Q: A lysine sits in a loop just past a helix rich in charged residues. It belongs to the target, an HTH cro/C1-type domain-containing protein, and the binder is an 85-residue minibinder.

Target sequence: MNFTLLDDTDVSQAYAAYLRELRKQAKLSRAALAERSCVPAATIKKFELTGQISFRQLLLLWQTLDSLERLYQLTQPSKERVTMPSSIDEVLKDEF

Starting binder: SEFARKLKELEEKFDRKLDELDEEYDREVDKVALELIKNGSAESWEKTERKLAKLDEKYDEKEEKIIAQYRKEKAEIIEEYLKNQ

Modelled complex:
């Protein structure tokens, strides 16, 4: 059995793939995402191809396509996590 | 409702189109990578970078066209619904 550790390239490429999928699901071009996020379209293209992006620009893309709540909660002890839902849809998902 | 069903079908249709485009792009990138492995020179690296840049332009344009068509078809479904209210 071979064990491999994830490295920064693996994680970066996984985040690029995740946000690209969210962009496609939202039916946004790179230009439209750039306008909404204030991240240049060339930067988005480089990120989607290579996983390379500054942390600040990653956060700008993330808040446009998803909620920063998930990223914020990664820095919090589980006992202190905010439990308030961001929308009624999230409440219904949790109960069903 | 018929409106909700049409929207759901539209979303699924264009999800498939975008997924298929991504798969095609990945295959084309793989072909370029195999050519580089075969040659492995500094001139091959520059040629490969130019090929990848052209692939990016080509597939960006295809993606933009798919998204433009999606928006057009979505607007038509919404317009039809509003006309029938």
């Amino acid at each position: 059995m071979n064990f491999t550790l994830l490295d920064d390239t693996d994680v970066s490429q996984a985040y690029a793939a995740y946000l690209r999928e969210l962009r496609k699901q939202a039916k946004l071009s790179r230009a439209a995402l750039a306008e909404r996020s204030c991240v240049p379209a060339a930067t988005i293209k480089k990120f989607e191809l290579t996983g390379q992006i500054s942390f600040r620009q990653l956060l700008l893309l993330w808040q446009t396509l998803d909620s920063l709540e998930r990223l914020y909660q990664l820095t919090q002890p589980s006992k202190e996590r905010v439990t308030m839902p961001s929308s009624i849809d999230e409440v219904l998902k949790d109960e069903f | 409702s018929e409106f909700a069903r049409k929207l759901k079908e539209l979303e699924e249709k264009f999800d498939r189109k975008l997924d298929e485009l991504d798969e095609e792009y990945d295959r084309e990138v793989d072909k370029v990578a195999l050519e580089l492995i075969k040659n492995g020179s500094a001139e091959s690296w520059e040629k490969t970078e130019r090929k990848l840049a052209k692939l990016d332009e080509k597939y960006d344009e295809k993606e933009e066209k798919i998204i433009a068509q999606y928006r057009k078809e979505k607007a038509e479904i919404i317009e039809e619904y509003l006309k029938n209210q």

What kind of evidence is there?

A: Every structure and binding effect here is computed, and none is measured.

Q: What do the binder mutations L18Q, D19Q, E64M and Y70W do?

A: The candidate ranks worse. Neither it nor the starting design has a reliable modelled position on the target, so contacts cannot explain the difference.

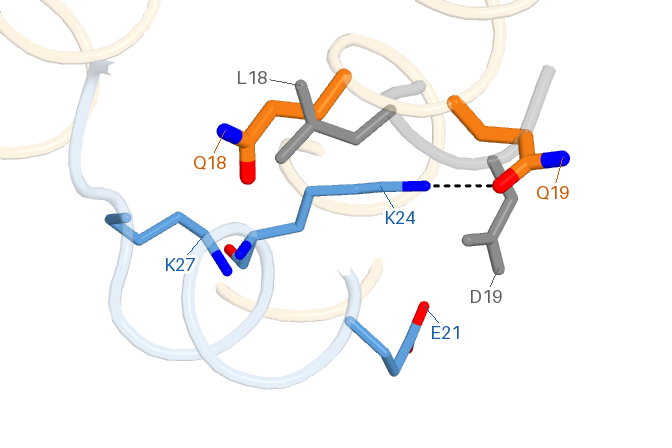
L18Q and D19Q near target Glu21, Lys24 and Lys27, with old side chains gray, new ones orange and target residues blue. Each close-up shows one of several predicted models, with close polar atoms joined by dashes; the text follows the consensus of the predictions, so the two can differ.

Q: And R71Y, in the binder's second helix?

A: Predicted affinity increases greatly, and this becomes the baseline. A defined complex appears, with Tyr71 lying against target Lys27, the loop lysine, and hydrogen bonding to its backbone. Arginine may have been repelled by this positive patch, whereas a neutral ring can rest on the lysine's hydrocarbon stem.

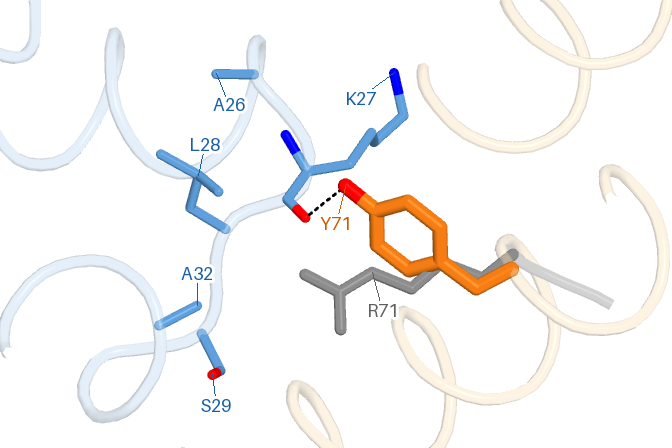
R71Y beside target Ala26, Lys27, Leu28 and Ser29.

Q: What about D56Y, E63Q, I67A and Y71F?

A: The predicted effect is negative, and the binder sits differently. Its Asp56 and Glu63 had formed salt bridges with target Arg30 and Arg23, respectively; Gln63 hydrogen bonds to both instead, while Tyr56 moves against Lys24 and Lys27. Positions 67 and 71 leave the target's loop for its Leu49. Phenylalanine lacks tyrosine's hydrogen-bonding hydroxyl, but any of these mutations could drive the shift.

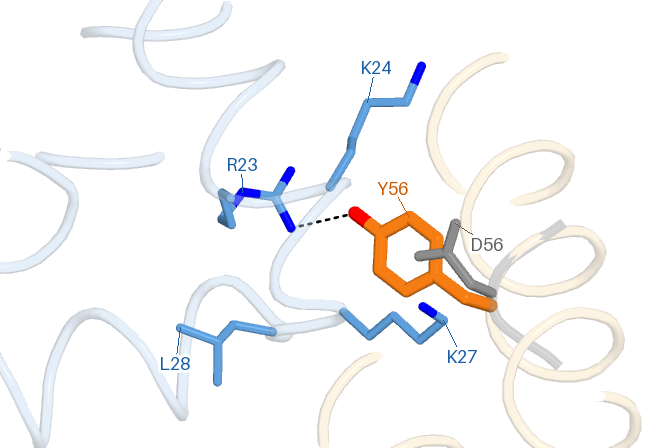
D56Y near target Arg23, Lys24, Lys27 and Leu28, with the old binder laid onto the new pose.

Q: How do L18H, D22E, Y70R and Y71R fare?

A: They rank far worse, with no dependable placement. In the baseline, binder Leu18, Tyr70 and Tyr71 surround target Lys27, and binder Asp22 pairs with target Lys24. Arginines replacing the tyrosines plausibly bring repulsion where there was packing.

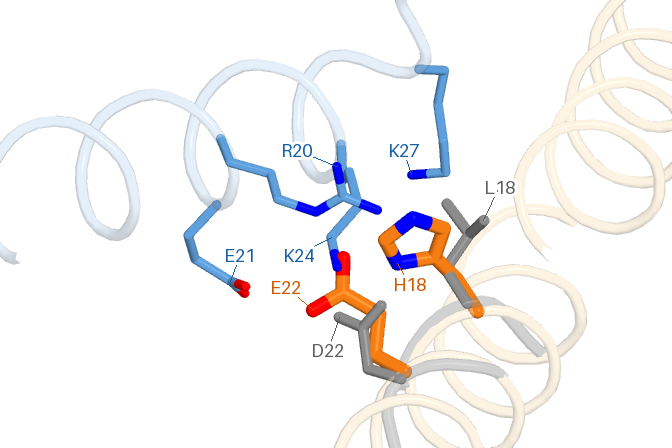
D22E and L18H near target Glu21, Lys24 and Lys27, with the candidate laid onto the earlier pose.

Q: What happens with D19E, E63D, E64D and I67V?

A: Binding is much less likely, by the model, and no clear arrangement emerges. Chemistry is conserved, but reach changes. A shorter acid at binder position 63 may miss target Arg23, and valine may cover less of the Lys27, Leu28 and Ser29 loop than Ile67 does.

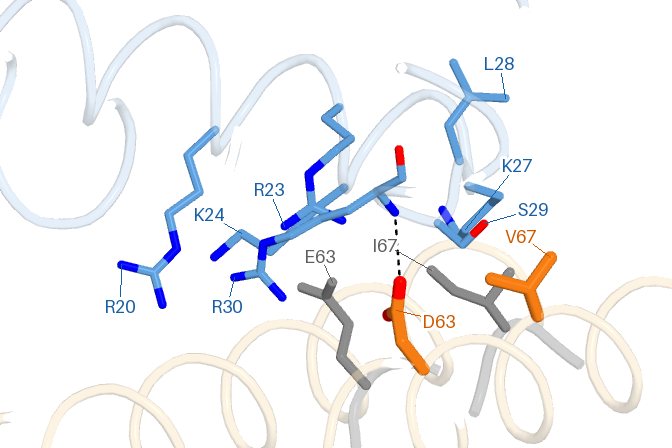
E63D and I67V near target Arg23, Lys27, Leu28 and Ser29.

Q: And E57D with I67F?

A: The pair is expected to hurt badly, leaving the complex undefined. Binder Glu57 has no lasting contact to lose, so suspicion falls on the bulkier ring replacing Ile67 against the target's loop.

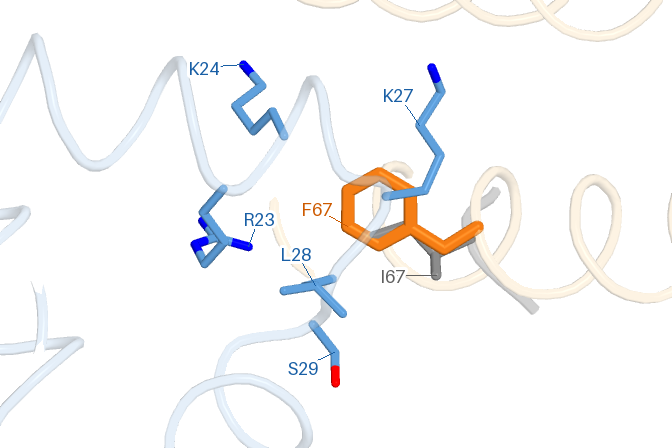
I67F beside target Lys27, Leu28 and Ser29.

Q: What of F14Q, D15Y, D22E and Y71E?

A: Predicted affinity decreases sharply, and the placement becomes uncertain. The binder gives up both the Asp15 salt bridge to target Lys27 and the ring at 71. Adding an acid near that lysine is evidently not enough in this combination.

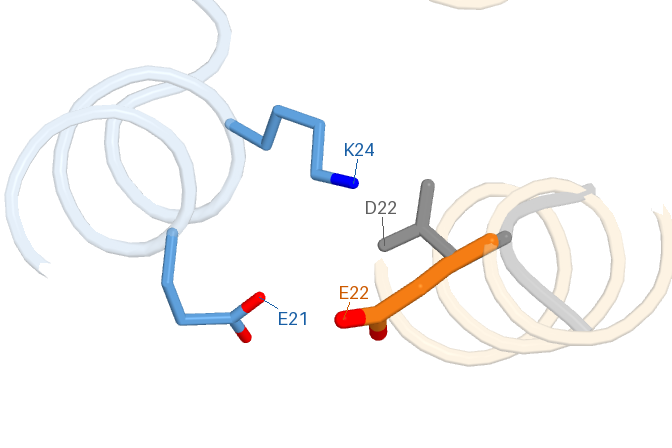
D22E near target Glu21 and Lys24, with the candidate laid onto the earlier pose.

Q: How about L18N, D56E, Y70W and Y71L?

A: This candidate ranks far worse and finds no settled position. Binder residues 18, 70 and 71, all packed against target Lys27, change shape together, and leucine's side chain cannot hydrogen bond. The acid paired with target Arg30 also lengthens, so the cause is unresolved.

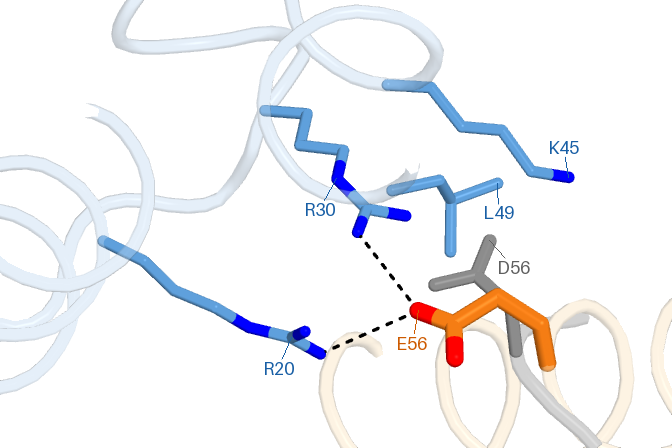
D56E near target Arg20, Arg30, Lys45 and Leu49.

Q: What do D22E and Y70F do?

A: Their predicted effect is negative. Binder Phe70 still rests on target Lys27, and Glu22 pairs with target Arg20 as well as Lys24, though it stays near the like-charged Glu21. Packing is lost between position 22 and target Lys24, and between binder Asp60 and target Arg30, which may outweigh the added salt bridge.

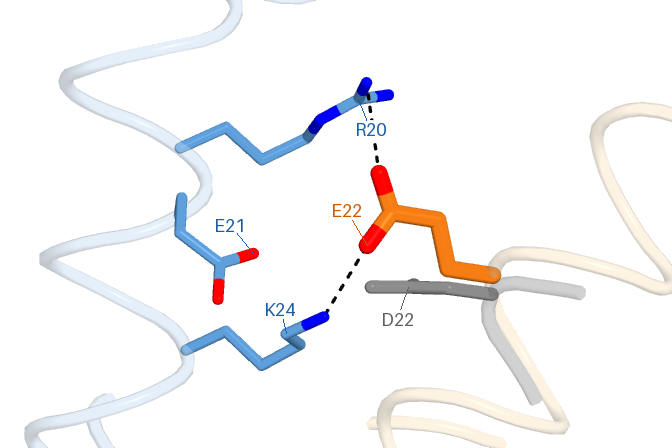
D22E near target Arg20, Glu21 and Lys24.

Q: And I67F alone?

A: It ranks far worse, with no trustworthy complex. This isolates the mutation: in this baseline, isoleucine suits the target's Lys27 to Ser29 loop better, perhaps because the surrounding binder residues do not accommodate a ring.

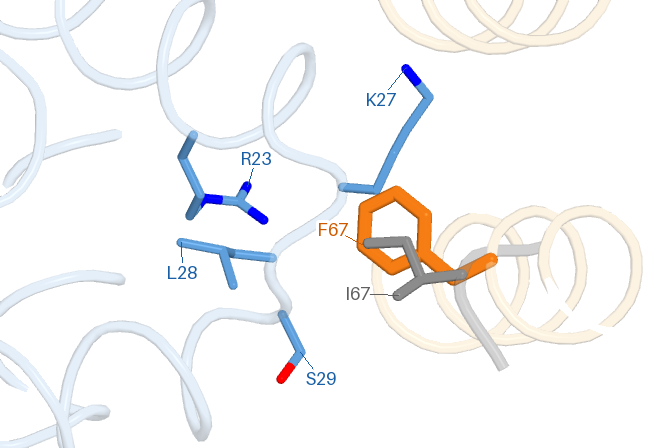
I67F near target Arg23, Lys27, Leu28 and Ser29.

Q: What about D56S, E63A, E64K and Y71I?

A: The model makes binding much less likely and cannot place the binder firmly. The acids paired with target Arg30 and Arg23 disappear, a lysine arrives near a positive surface, and position 71 loses its hydrogen-bonding group. Each could contribute.

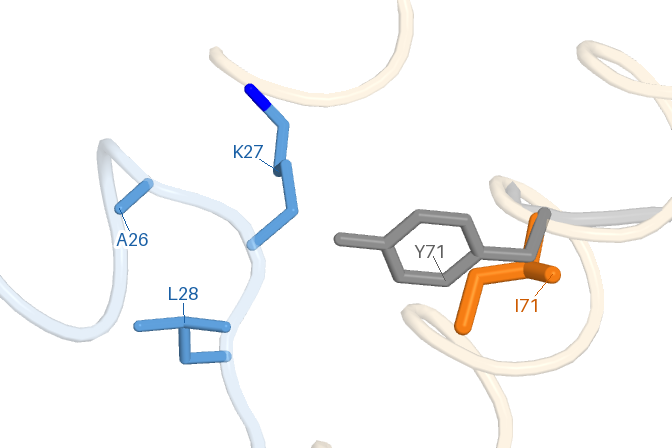
Y71I near target Ala26, Lys27 and Leu28, with the candidate laid onto the earlier pose.

Q: How do F14Y, I67F, Y71H and K74L compare?

A: Predicted affinity decreases, though the complex stays defined. Binder Phe67 covers the target's loop and reaches Lys24, so the ring can fit in some settings. His71 keeps the hydrogen bond to the backbone of target Lys27 but loses tyrosine's packing. Binder position 14 still only grazes that lysine, and 74 makes no regular contact.

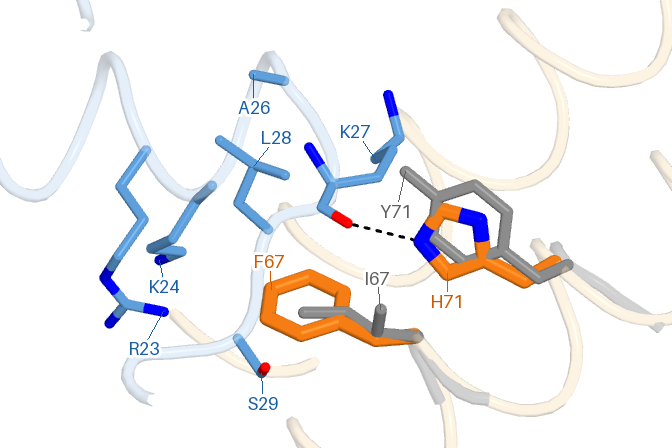
I67F and Y71H near target Lys24, Lys27, Leu28 and Ser29.

Q: And E24K with Y71H?

A: The ranking is essentially unchanged, so the baseline stays. Binder position 24 has no persistent contact either way. His71 again keeps the backbone hydrogen bond without packing on target Lys27, and binder Asp60 stops packing on target Arg30. The hydrogen bond may matter more than ring size at 71.

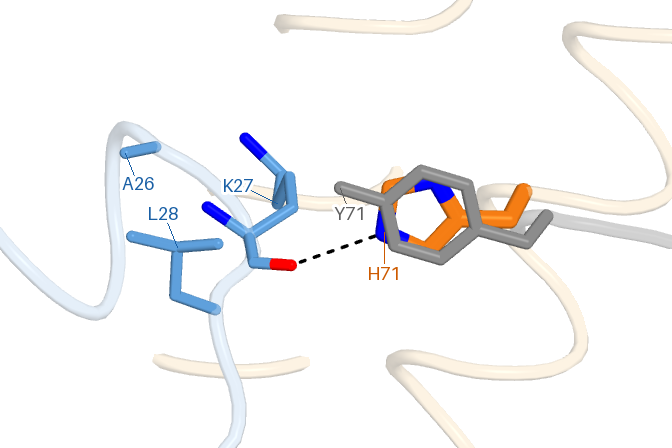
Y71H beside target Ala26, Lys27 and Leu28.

Q: What comes of I37A, A53L, D60E and I67F?

A: The candidate ranks better, and all four carry forward. Binder Glu60 keeps aspartate's packing and salt bridge with target Arg30, and Phe67 covers the same loop residues as isoleucine. Binder Leu53 brushes target Leu49, Ala37 stays clear, and Leu18 stops packing on target Lys24. These contacts do not explain the gain, but since I67F alone is expected to hurt, its effect apparently depends on the other mutations.

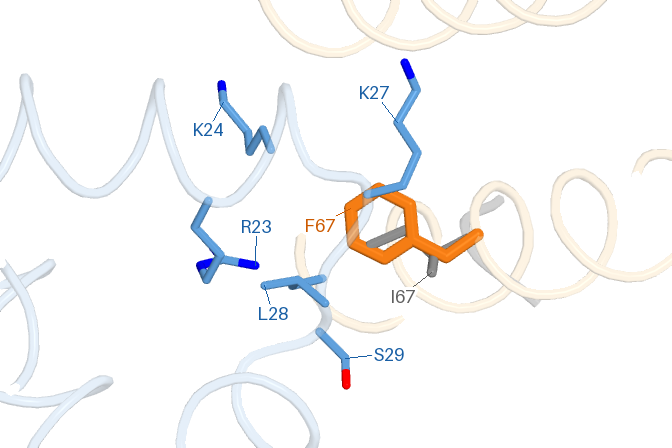
I67F near target Lys24, Lys27, Leu28 and Ser29.

Q: What about D22E and E60M?

A: The predicted effect is strongly negative, and the binder has no assured position. Methionine cannot replace binder Glu60's salt bridge to target Arg30. The acid facing target Lys24 lengthens too; every candidate with D22E so far ranks worse, although none isolates it.

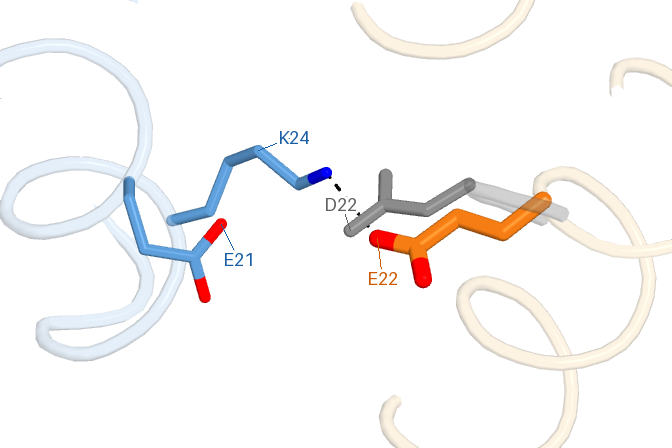
D22E beside target Glu21 and Lys24.

Q: And Y25E with E57D?

A: They are expected to help, and both join the baseline. Binder Glu25 pairs with target Arg20, where tyrosine had no stable contact. Asp57 turns a glancing touch on target Lys45 into a salt bridge, and binder Glu63 gains one with target Lys24. Better charge matching is a plausible reason, though neither mutation can claim it alone.

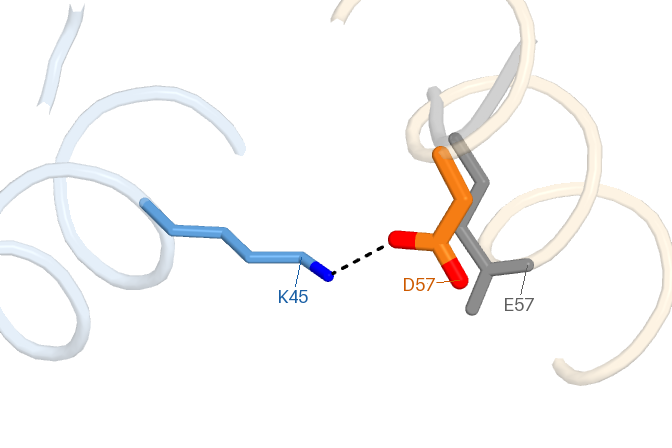
E57D beside target Lys45.

Q: What do K47E, E63R, E64D and Y71H do?

A: Predicted affinity increases, making this the baseline. Binder Arg63 still packs on target Lys24, but trades salt bridges with Arg23 and Lys24 for like-charge proximity to Arg20 and Lys24. Possibly in compensation, binder Glu60 gains salt bridges to target Arg20 and Arg23, while nearing the acidic Glu48.

Binder Asp64 now rests on target Ser29, which glutamate only skimmed, and position 47 stays out of contact. His71 keeps the hydrogen bond to the backbone of target Lys27, losing tyrosine's packing there and its bond to Ala26. The credit belongs to the set.

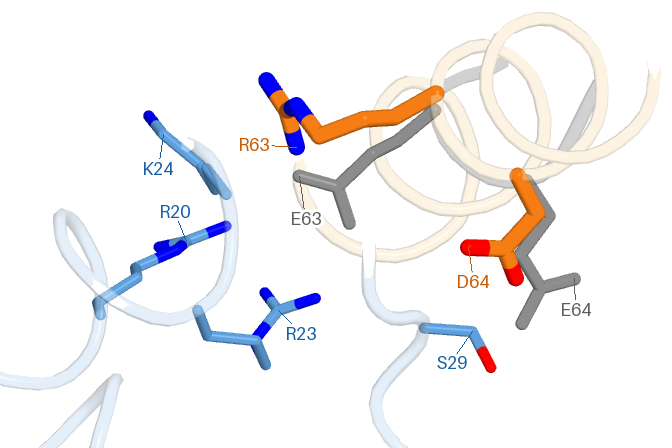
E63R and E64D near target Arg20, Arg23, Lys24 and Ser29.

Q: How about E11D, L53E, F67W and Y70S?

A: These rank far worse. Target Lys27 loses its salt bridge from binder position 11 and its packing from 70, probably because both replacements are shorter. Binder Trp67 reaches target Lys24 but leaves Ser29. Binder Glu53 gains packing and a salt bridge with target Lys45, apparently too little to compensate.

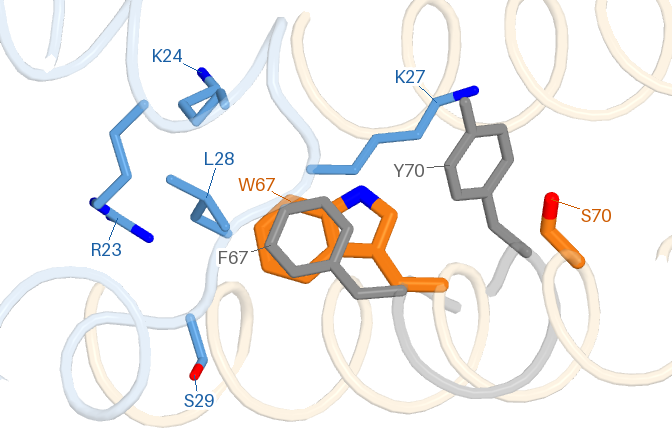
F67W and Y70S near target Lys24, Lys27, Leu28 and Ser29.

Q: Which design is best overall?

A: The baseline completed by K47E, E63R, E64D and Y71H, which also carries Y25E, I37A, A53L, E57D, D60E and I67F. It ranks far better than the start, with a confidently modelled interface.

Its sequence: SEFARKLKELEEKFDRKLDELDEEEDREVDKVALELAKNGSAESWEETERKLLKLDDKYEEKRDKIFAQYHKEKAEIIEEYLKNQ

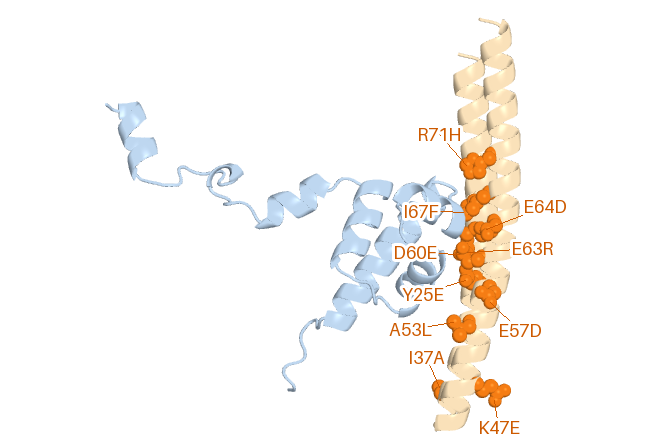
The final complex, with the target pale blue, the binder pale orange and side chains that differ from the start as orange spheres.

Q: What does this target want from a binder?

A: The predictions favor enclosing target Lys27. Binder Glu11 and Asp15 meet its charge, Leu18 and Tyr70 pack against it, and tyrosine or histidine at 71 hydrogen bonds to its backbone. Binder position 67 needs a hydrophobic side chain spanning the loop, isoleucine or phenylalanine depending on the rest of the design, with Asp64 against target Ser29.

They also favor acids facing the target's other positive residues: binder Asp22 for Lys24, Asp56 and Glu60 for Arg20 and Arg30, Glu60 for Arg23 too, and Asp57 for Lys45. Binder position 63 tolerates arginine in a design where Glu60 takes over target Arg23.

They argue against arginine at binder position 71 and, on evidence from combined mutations, against small side chains at 67 or 70, neutral ones at 56 or 60, and a longer acid at 22. An extra salt bridge is no reason to give up the contacts around target Lys27.